Our target is the eukaryotic large ribosomal subunit protein eL30: MVAAKKTKKSLESINSRLQLVMKSGKYVLGYKQTLKMIRQGKAKLVILANNCPALRKSEIGYYAMLAKTGVHHYSGNNIELGTACGKYYRVCTLAIIDPGDSDIIRSMPEQTGEK

Our starting design is a minibinder of 82 residues: GELERFIQEHVNEITELAKKVLSKSEFEEFLNILEKYKNDARALVEAIGYFFGRIPYSEKDPMEMLEIEDLIIEMLEAVENQ

Structure prediction before any mutation:
């Protein structure tokens, strides 16, 4: 049994679900807008690239904890996350406001028991 | 107009950060992009986004690169919402 198979399968699943959010849902990209949405209670899920600096991860994590917003640590870097969002630019941080037709929030098996 | 001023202010800020963080050849390429697209705000912002999307992070100050990336996203959102 290889954990690498599960990780690769999970990443592919997240990418497809994220693309559906981009087409049918509401989201913000970038650090400032993500933090704003967390503070306003509008963020349903926050996604951080694996090369997000530790300081930024700590800040986002703290505000997400206070707002009870889930945080997913994406296994790819900000280039891969940007591509998964359908963008040609790097995305280090994003917040999902409304998943639309996507089951991305429901599909987070490693989230807390809140969902 | 208001959009063009918003973009120019962001480009000015990006340029100051880029001067500090980019190599000499990268900065020269950045300046060429500014000149090439100076008359088309949407094309300029898209070209800047594409350019910085391919700049390697290694040896660069991560906080300055993140500031540049945040400014780019703000400009892209502004032109997409026109």
């Amino acid at each position: 049994m290889v954990a690498a198979k599960k990780t690769k399968k999970s990443l592919e699943s997240i990418n497809s679900r994220l693309q559906l959010v981009m087409k049918s849902g509401k989201y913000v990209l970038g650090y400032k807008q993500t933090l704003k949405m967390i503070r306003q209670g509008k963020a349903k899920l926050v996604i951080l690239a694996n090369n997000c600096p530790a300081l930024r991860k700590s800040e986002i994590g703290y505000y997400a904890m206070l707002a009870k917003t889930g945080v997913h640590h994406y296994s790819g870097n900000n280039i891969e996350l940007g591509t998964a969002c359908g963008k040609y630019y790097r995305v280090c941080t994003l917040a999902i406001i409304d998943p639309g037709d996507s089951d991305i929030i429901r599909s987070m098996p490693e989230q807390t028991g809140e969902k | 107009g208001e959009l063009e001023r918003f973009i120019q202010e962001h480009v000015n800020e990006i340029t100051e950060l880029a001067k500090k963080v980019l190599s000499k050849s990268e900065f020269e390429e950045f300046l060429n992009i500014l000149e090439k697209y100076k008359n088309d705000a949407r094309a300029l912002v898209e070209a800047i986004g594409y350019f910085f999307g391919r700049i390697p992070y290694s040896e660069k100050d991560p906080m300055e690169m993140l500031e540049i990336e945040d400014l780019i996203i703000e400009m892209l959102e502004a032109v997409e919402n026109q």

The site on eL30 centres on a loop carrying Y88, Y89, R90, V91 and C92, with L29, K32, P53, R56, N78 and I79 around it. The binder meets it with its third and fourth helices and the loop between them. Every structure and outcome here is a computational prediction, and none comes from an assay. We compare each trial with the baseline, the best design so far.

The first trial makes three substitutions in the binder: R to F at position 54, E to L at 69 and E to F at 74. R54 only grazes the target's R90, while E69 and E74 form salt bridges with its R90 and K32, respectively. Together, these substitutions are expected to weaken the complex greatly. No reliable binding arrangement emerges, plausibly because hydrophobic side chains cannot replace the charge pairs.

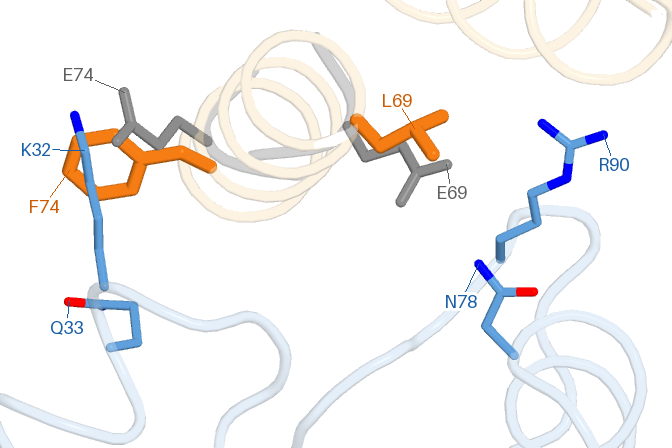
E to L at 69 and E to F at 74, with old side chains gray, new ones orange, and target K32, Q33, N78 and R90 blue. The close-ups each come from a single predicted structure, whose polar contacts are dashed; the description keeps to bonds found in a majority of the models.

Next come E to K at position 69, D to S at 70 and E to G at 80. E69 pairs with target R90, D70 engages target R56 and the backbone of Y31, and E80 has no lasting partner. The set seems to diminish predicted affinity sharply. The binder cannot be placed with confidence; lysine near R90 may add repulsion to the loss of salt bridges.

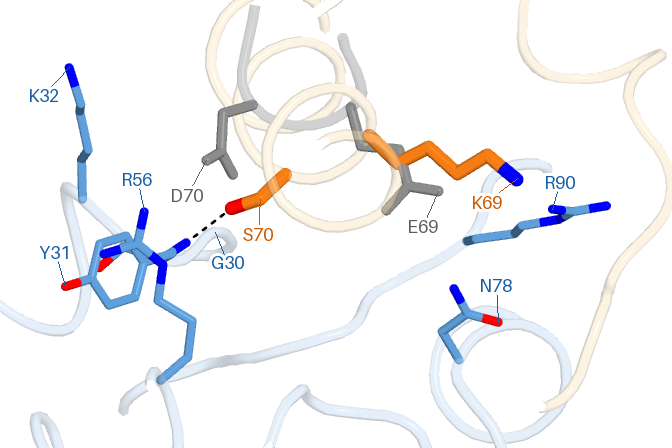
D to S at 70 and E to K at 69, with target Y31, R56, N78 and R90.

Now take G to I at position 49 and E to L at 77. G49 brushes target Y88 and Y89, and E77 brushes target L29 and Q33. Introduced into the baseline, the pair produces a loss in computed binding. The geometry is uncertain, though isoleucine might crowd the tyrosines where glycine leaves room.

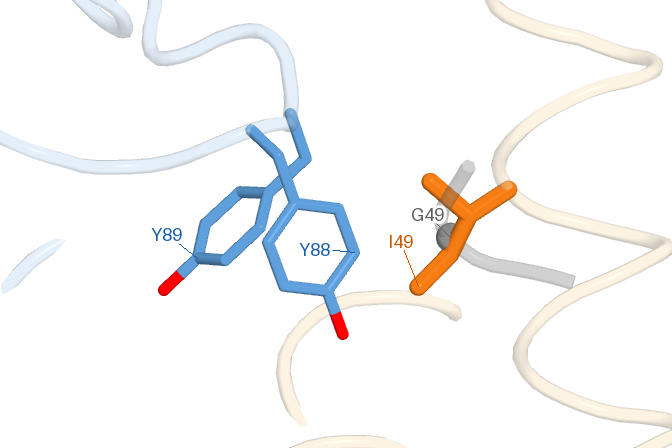
G to I at 49, beside target Y88 and Y89.

Still on the starting design, we try Y to K at position 50 and L to A at 66. Y50 rests on target Y88, and L66 on target P53 and C92. The modelled interaction keeps about the strength of the baseline. Lysine still lies against Y88 and alanine still reaches P53, which may be enough. Neither is carried forward.

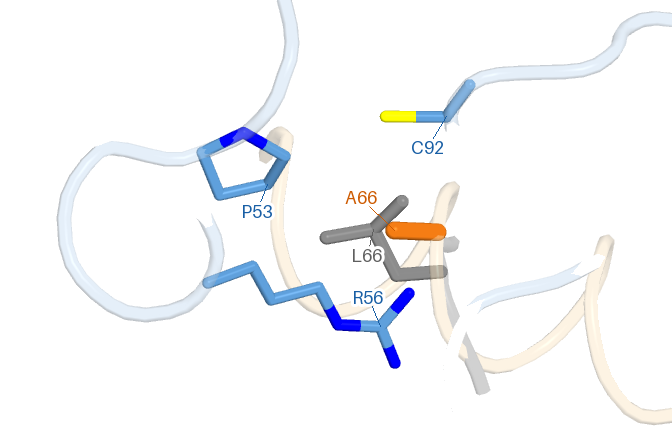
L to A at 66, with target P53, R56 and C92.

Then we pair G to M at position 53 with L to A at 66. G53 makes a backbone hydrogen bond to target R90, and L66 again touches target P53 and C92. Predicted affinity after this pair is improved, giving a new baseline. M53 keeps the backbone bond and nestles against target I79, Y88 and Y89, while A66 holds P53. Elsewhere in the binder, M63 gains target R56, Y50 leaves Y88 and E69 loses its salt bridge. Methionine covering a hydrophobic patch is the likely benefit, though this trial does not isolate it.

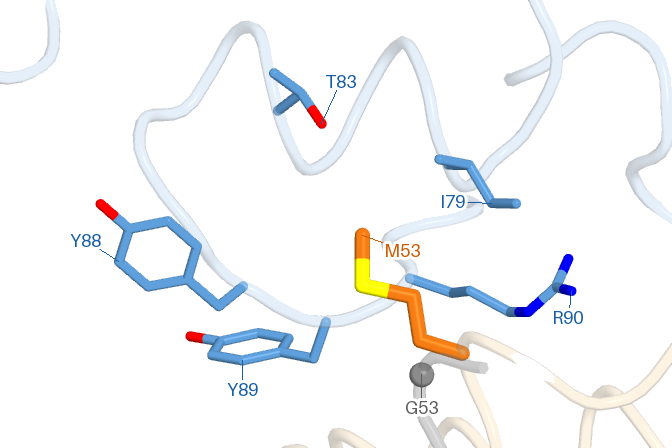
G to M at 53, among target I79, T83, Y88, Y89 and R90.

Consider Y to K at position 57, where the binder's loop lays a tyrosine against target R90. The variant's predicted grip loosens markedly, and no dependable pose remains. An aromatic ring suits the flat face of arginine, whereas lysine probably brings like charges together.

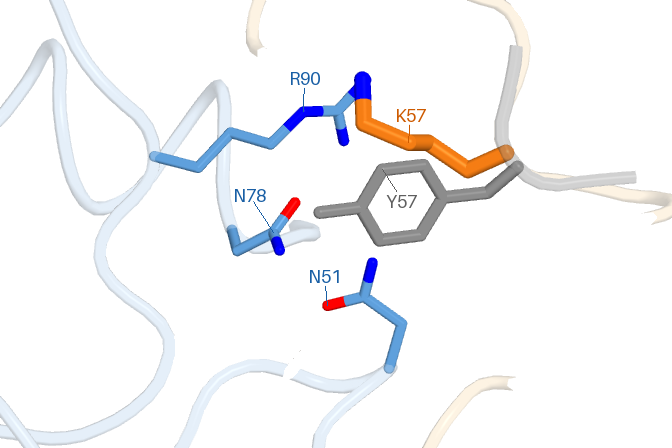
Y to K at 57, laid onto the baseline's pose, with target N51, N78 and R90.

Another trial combines F to E at position 52, M to W at 53 and D to W at 70. F52 and M53 make backbone hydrogen bonds to target R90, M53 covers the hydrophobic patch, and D70 pairs with target R56. This combination is expected to weaken the complex severely. Without a trustworthy structure, we can only suspect crowding by tryptophan, the lost salt bridge or a misplaced charge at 52.

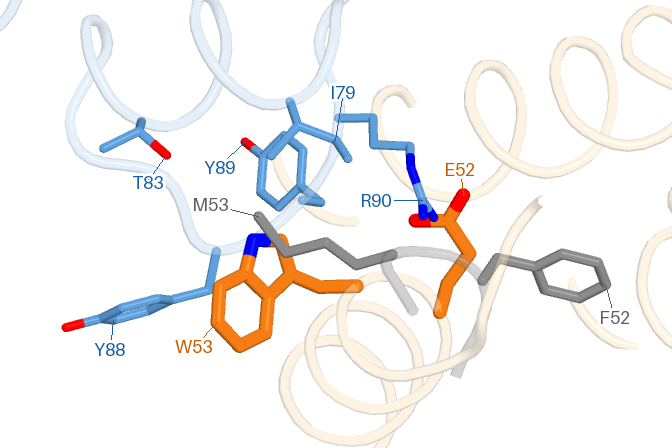
M to W at 53 and F to E at 52, with target I79, Y88, Y89 and R90.

We turn to E to K at positions 67 and 69, with E to D at 80. E67 and E80 lightly touch target R56 and K87, respectively. E69 now lies against target R90, V91 and C92, hydrogen bonding to N78 and the backbone of C92. The substitutions seem to diminish computed affinity drastically, leaving the pose unresolved. Lysines near the target's arginines are a plausible cause, although neither is tested alone.

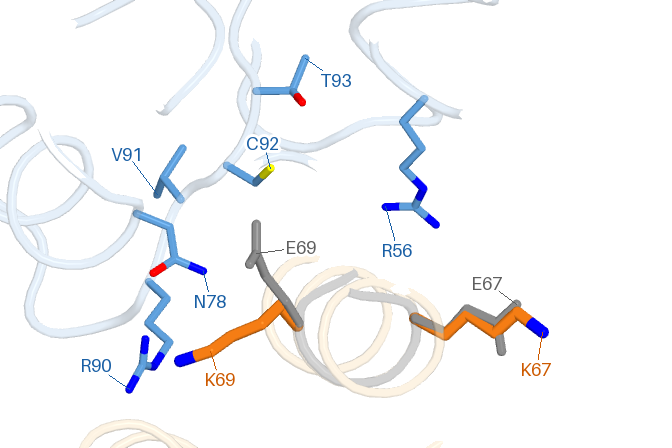
E to K at 67 and 69, laid onto the baseline's pose, with target R56, N78, R90 and C92.

What about I to V at position 55? This loop isoleucine makes a backbone hydrogen bond to target R90. Placed in the baseline, valine produces a gain in predicted binding, and we keep it. The same bond persists, so the contacts do not explain the gain.

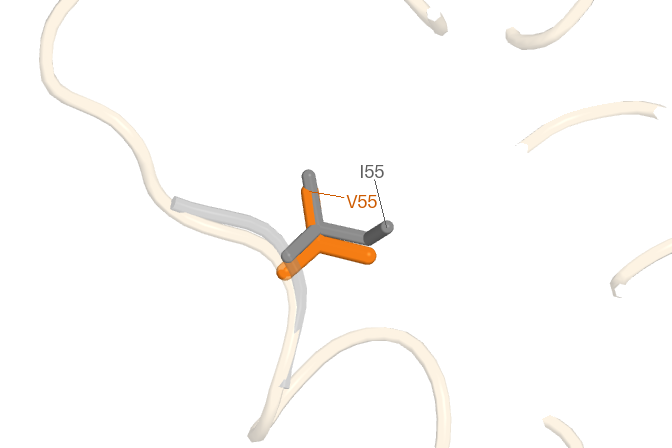
I to V at 55, with no target residue near enough to draw.

Now comes M to S at position 53, where methionine touches target I79, Y88 and Y89 and bonds to R90. The modelled interaction loses strength against the baseline. Serine only skims the tyrosines and R90. The binder's E69 regains its salt bridge but gives up target V91 and its bond to C92, and A66 loses touch with target R56. This single substitution suggests that methionine's long, nonpolar side chain matters, and M53 stays.

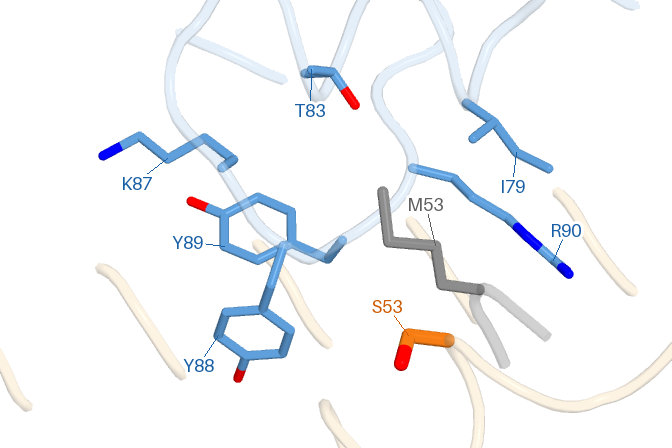
M to S at 53, with target I79, Y88, Y89 and R90.

On the fourth helix, we try I to V at position 73 and L to A at 76. Both old residues touch target Y89, and I73 also meets target L29. Computed affinity afterwards is improved, and both enter the baseline. V73 keeps the same partners, while A76 touches Y88 as well as Y89. The binder's V45, E46 and Y50 close on Y88, although M53 loses target I79, Y57 its bond to N78, and E69 its contact with V91. Perhaps smaller side chains let the target's tyrosines settle between the helices.

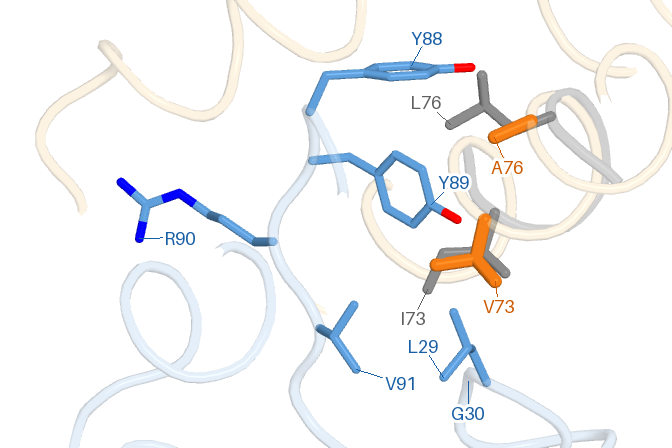
I to V at 73 and L to A at 76, with target L29, Y88 and Y89.

Next are A to Q at position 66 and A to L at 76. A66 sits against target P53, and A76 against target Y88 and Y89. The predicted grip loosens greatly, so both alanines stay. Q66 meets target R56 and C92 instead, and L76 touches only Y89. Contacts with target I79 and N78 return, but the binder's V45, E46 and Y50 all leave Y88. This reversal hints that leucine obstructs packing around Y88, though glutamine may share the blame.

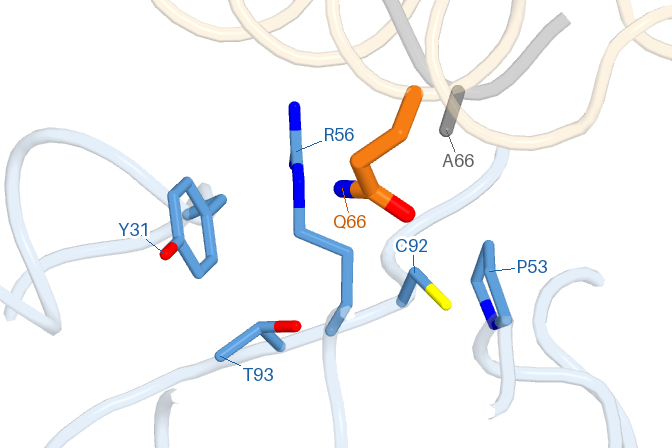
A to Q at 66, with target Y31, P53, R56 and C92.

S to T at position 23 alters a binder loop residue with no persistent target contact. It is expected to leave the complex essentially unchanged. Threonine finds no partner either, presumably being too far from the site, and we retain serine.

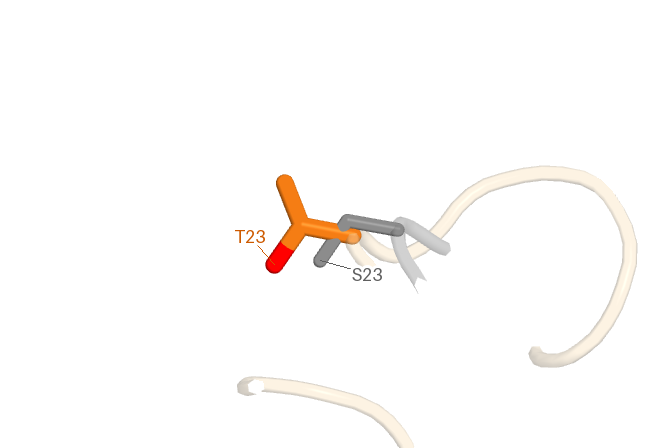
S to T at 23, with no target residue close enough to show.

Now take A to Y at position 41, Y to R at 50 and V to I at 73. A41 has no regular target partner, Y50 touches target Y88, and V73 touches target L29 and Y89. Added to the baseline, the three produce a gain in modelled binding and are carried forward. Y41 stays off the interface, and R50 and I73 keep their predecessors' partners. The binder's M53 recovers target I79, and E69 recovers V91 and its bond to the backbone of C92. The fit may be closer, but we cannot credit any one substitution.

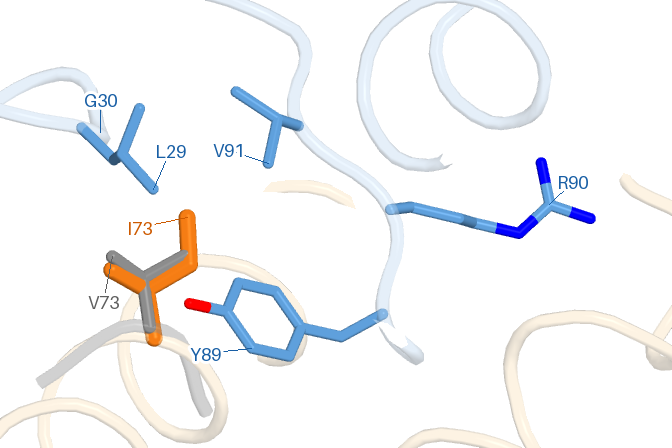
V to I at 73, with target L29, G30, Y89 and V91.

We then try A to V at position 66 and D to G at 70. A66 touches target P53, and D70 pairs with target R56. The computed interaction stays about as strong as the baseline's, so neither is adopted. Glycine loses the salt bridge, while valine reaches target P53, R56 and C92; the extra packing may offset the loss.

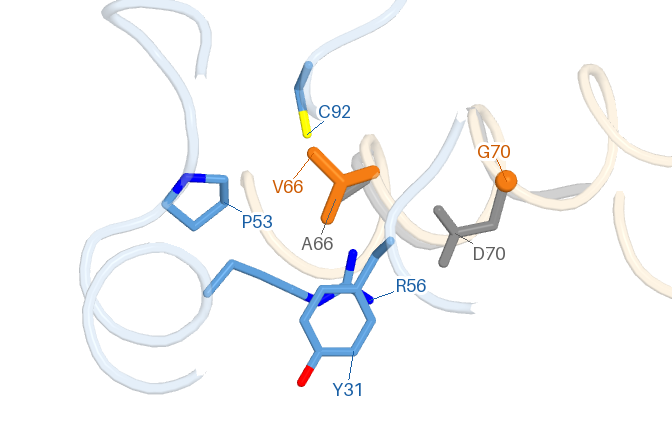
A to V at 66 and D to G at 70, with target Y31, P53, R56 and C92.

Consider also A to T at position 66, replacing the alanine against target P53. Predicted affinity is about unchanged, and alanine stays. Threonine keeps P53 and hydrogen bonds to target R56. The binder's M63 gains target L55 and D70 bonds to the backbone of Y31, but V45 leaves Y88, so the changes may cancel.

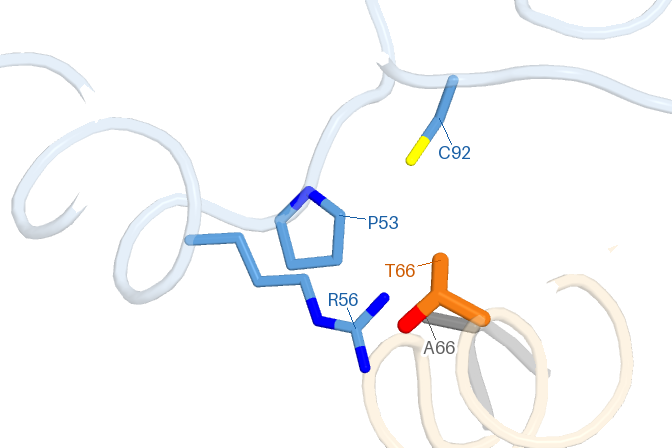
A to T at 66, beside target P53, R56 and C92.

The best design overall, predicted to bind far better than the start, carries Y41, R50, M53, V55, A66 and A76: GELERFIQEHVNEITELAKKVLSKSEFEEFLNILEKYKNDYRALVEAIGRFFMRVPYSEKDPMEMAEIEDLIIEMAEAVENQ

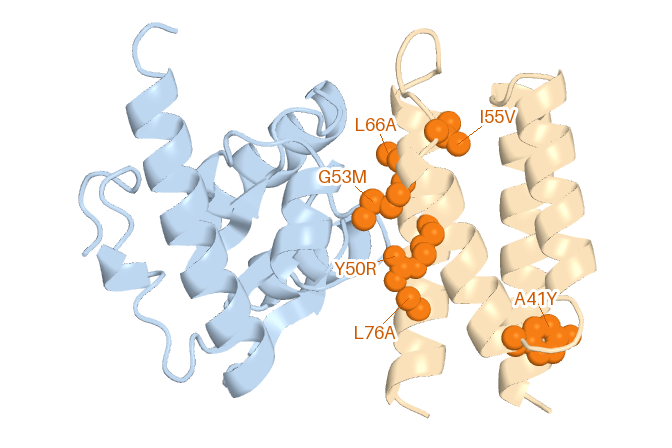
The whole final complex, with the target pale blue, the binder pale orange and side chains that differ from the start as orange spheres.

So what does eL30 want from a binder? The predictions favor close packing around its Y88 and Y89, with a flexible methionine at binder position 53, a branched hydrophobic residue at 73 and probably a small one at 76, supported by V45, E46, R50 and I72. They favor holding target R90 through backbone hydrogen bonds from binder positions 52, 53 and 55, with valine preferred to isoleucine at 55, and through an aromatic ring at 57.

Along the binder's fourth helix, the favored design is acidic: E69 bonds to target N78 and C92, while D70, E74 and E80 pair with target R56, K32 and K87. Position 66 accepts alanine or threonine, and D70 appears dispensable when 66 is valine. The predictions argue against serine at 53 and lysine at 57. More tentatively, since these come in combinations, they disfavor replacing E69, adding bulk at 49 or 76, and putting tryptophan at 53 or glutamine at 66.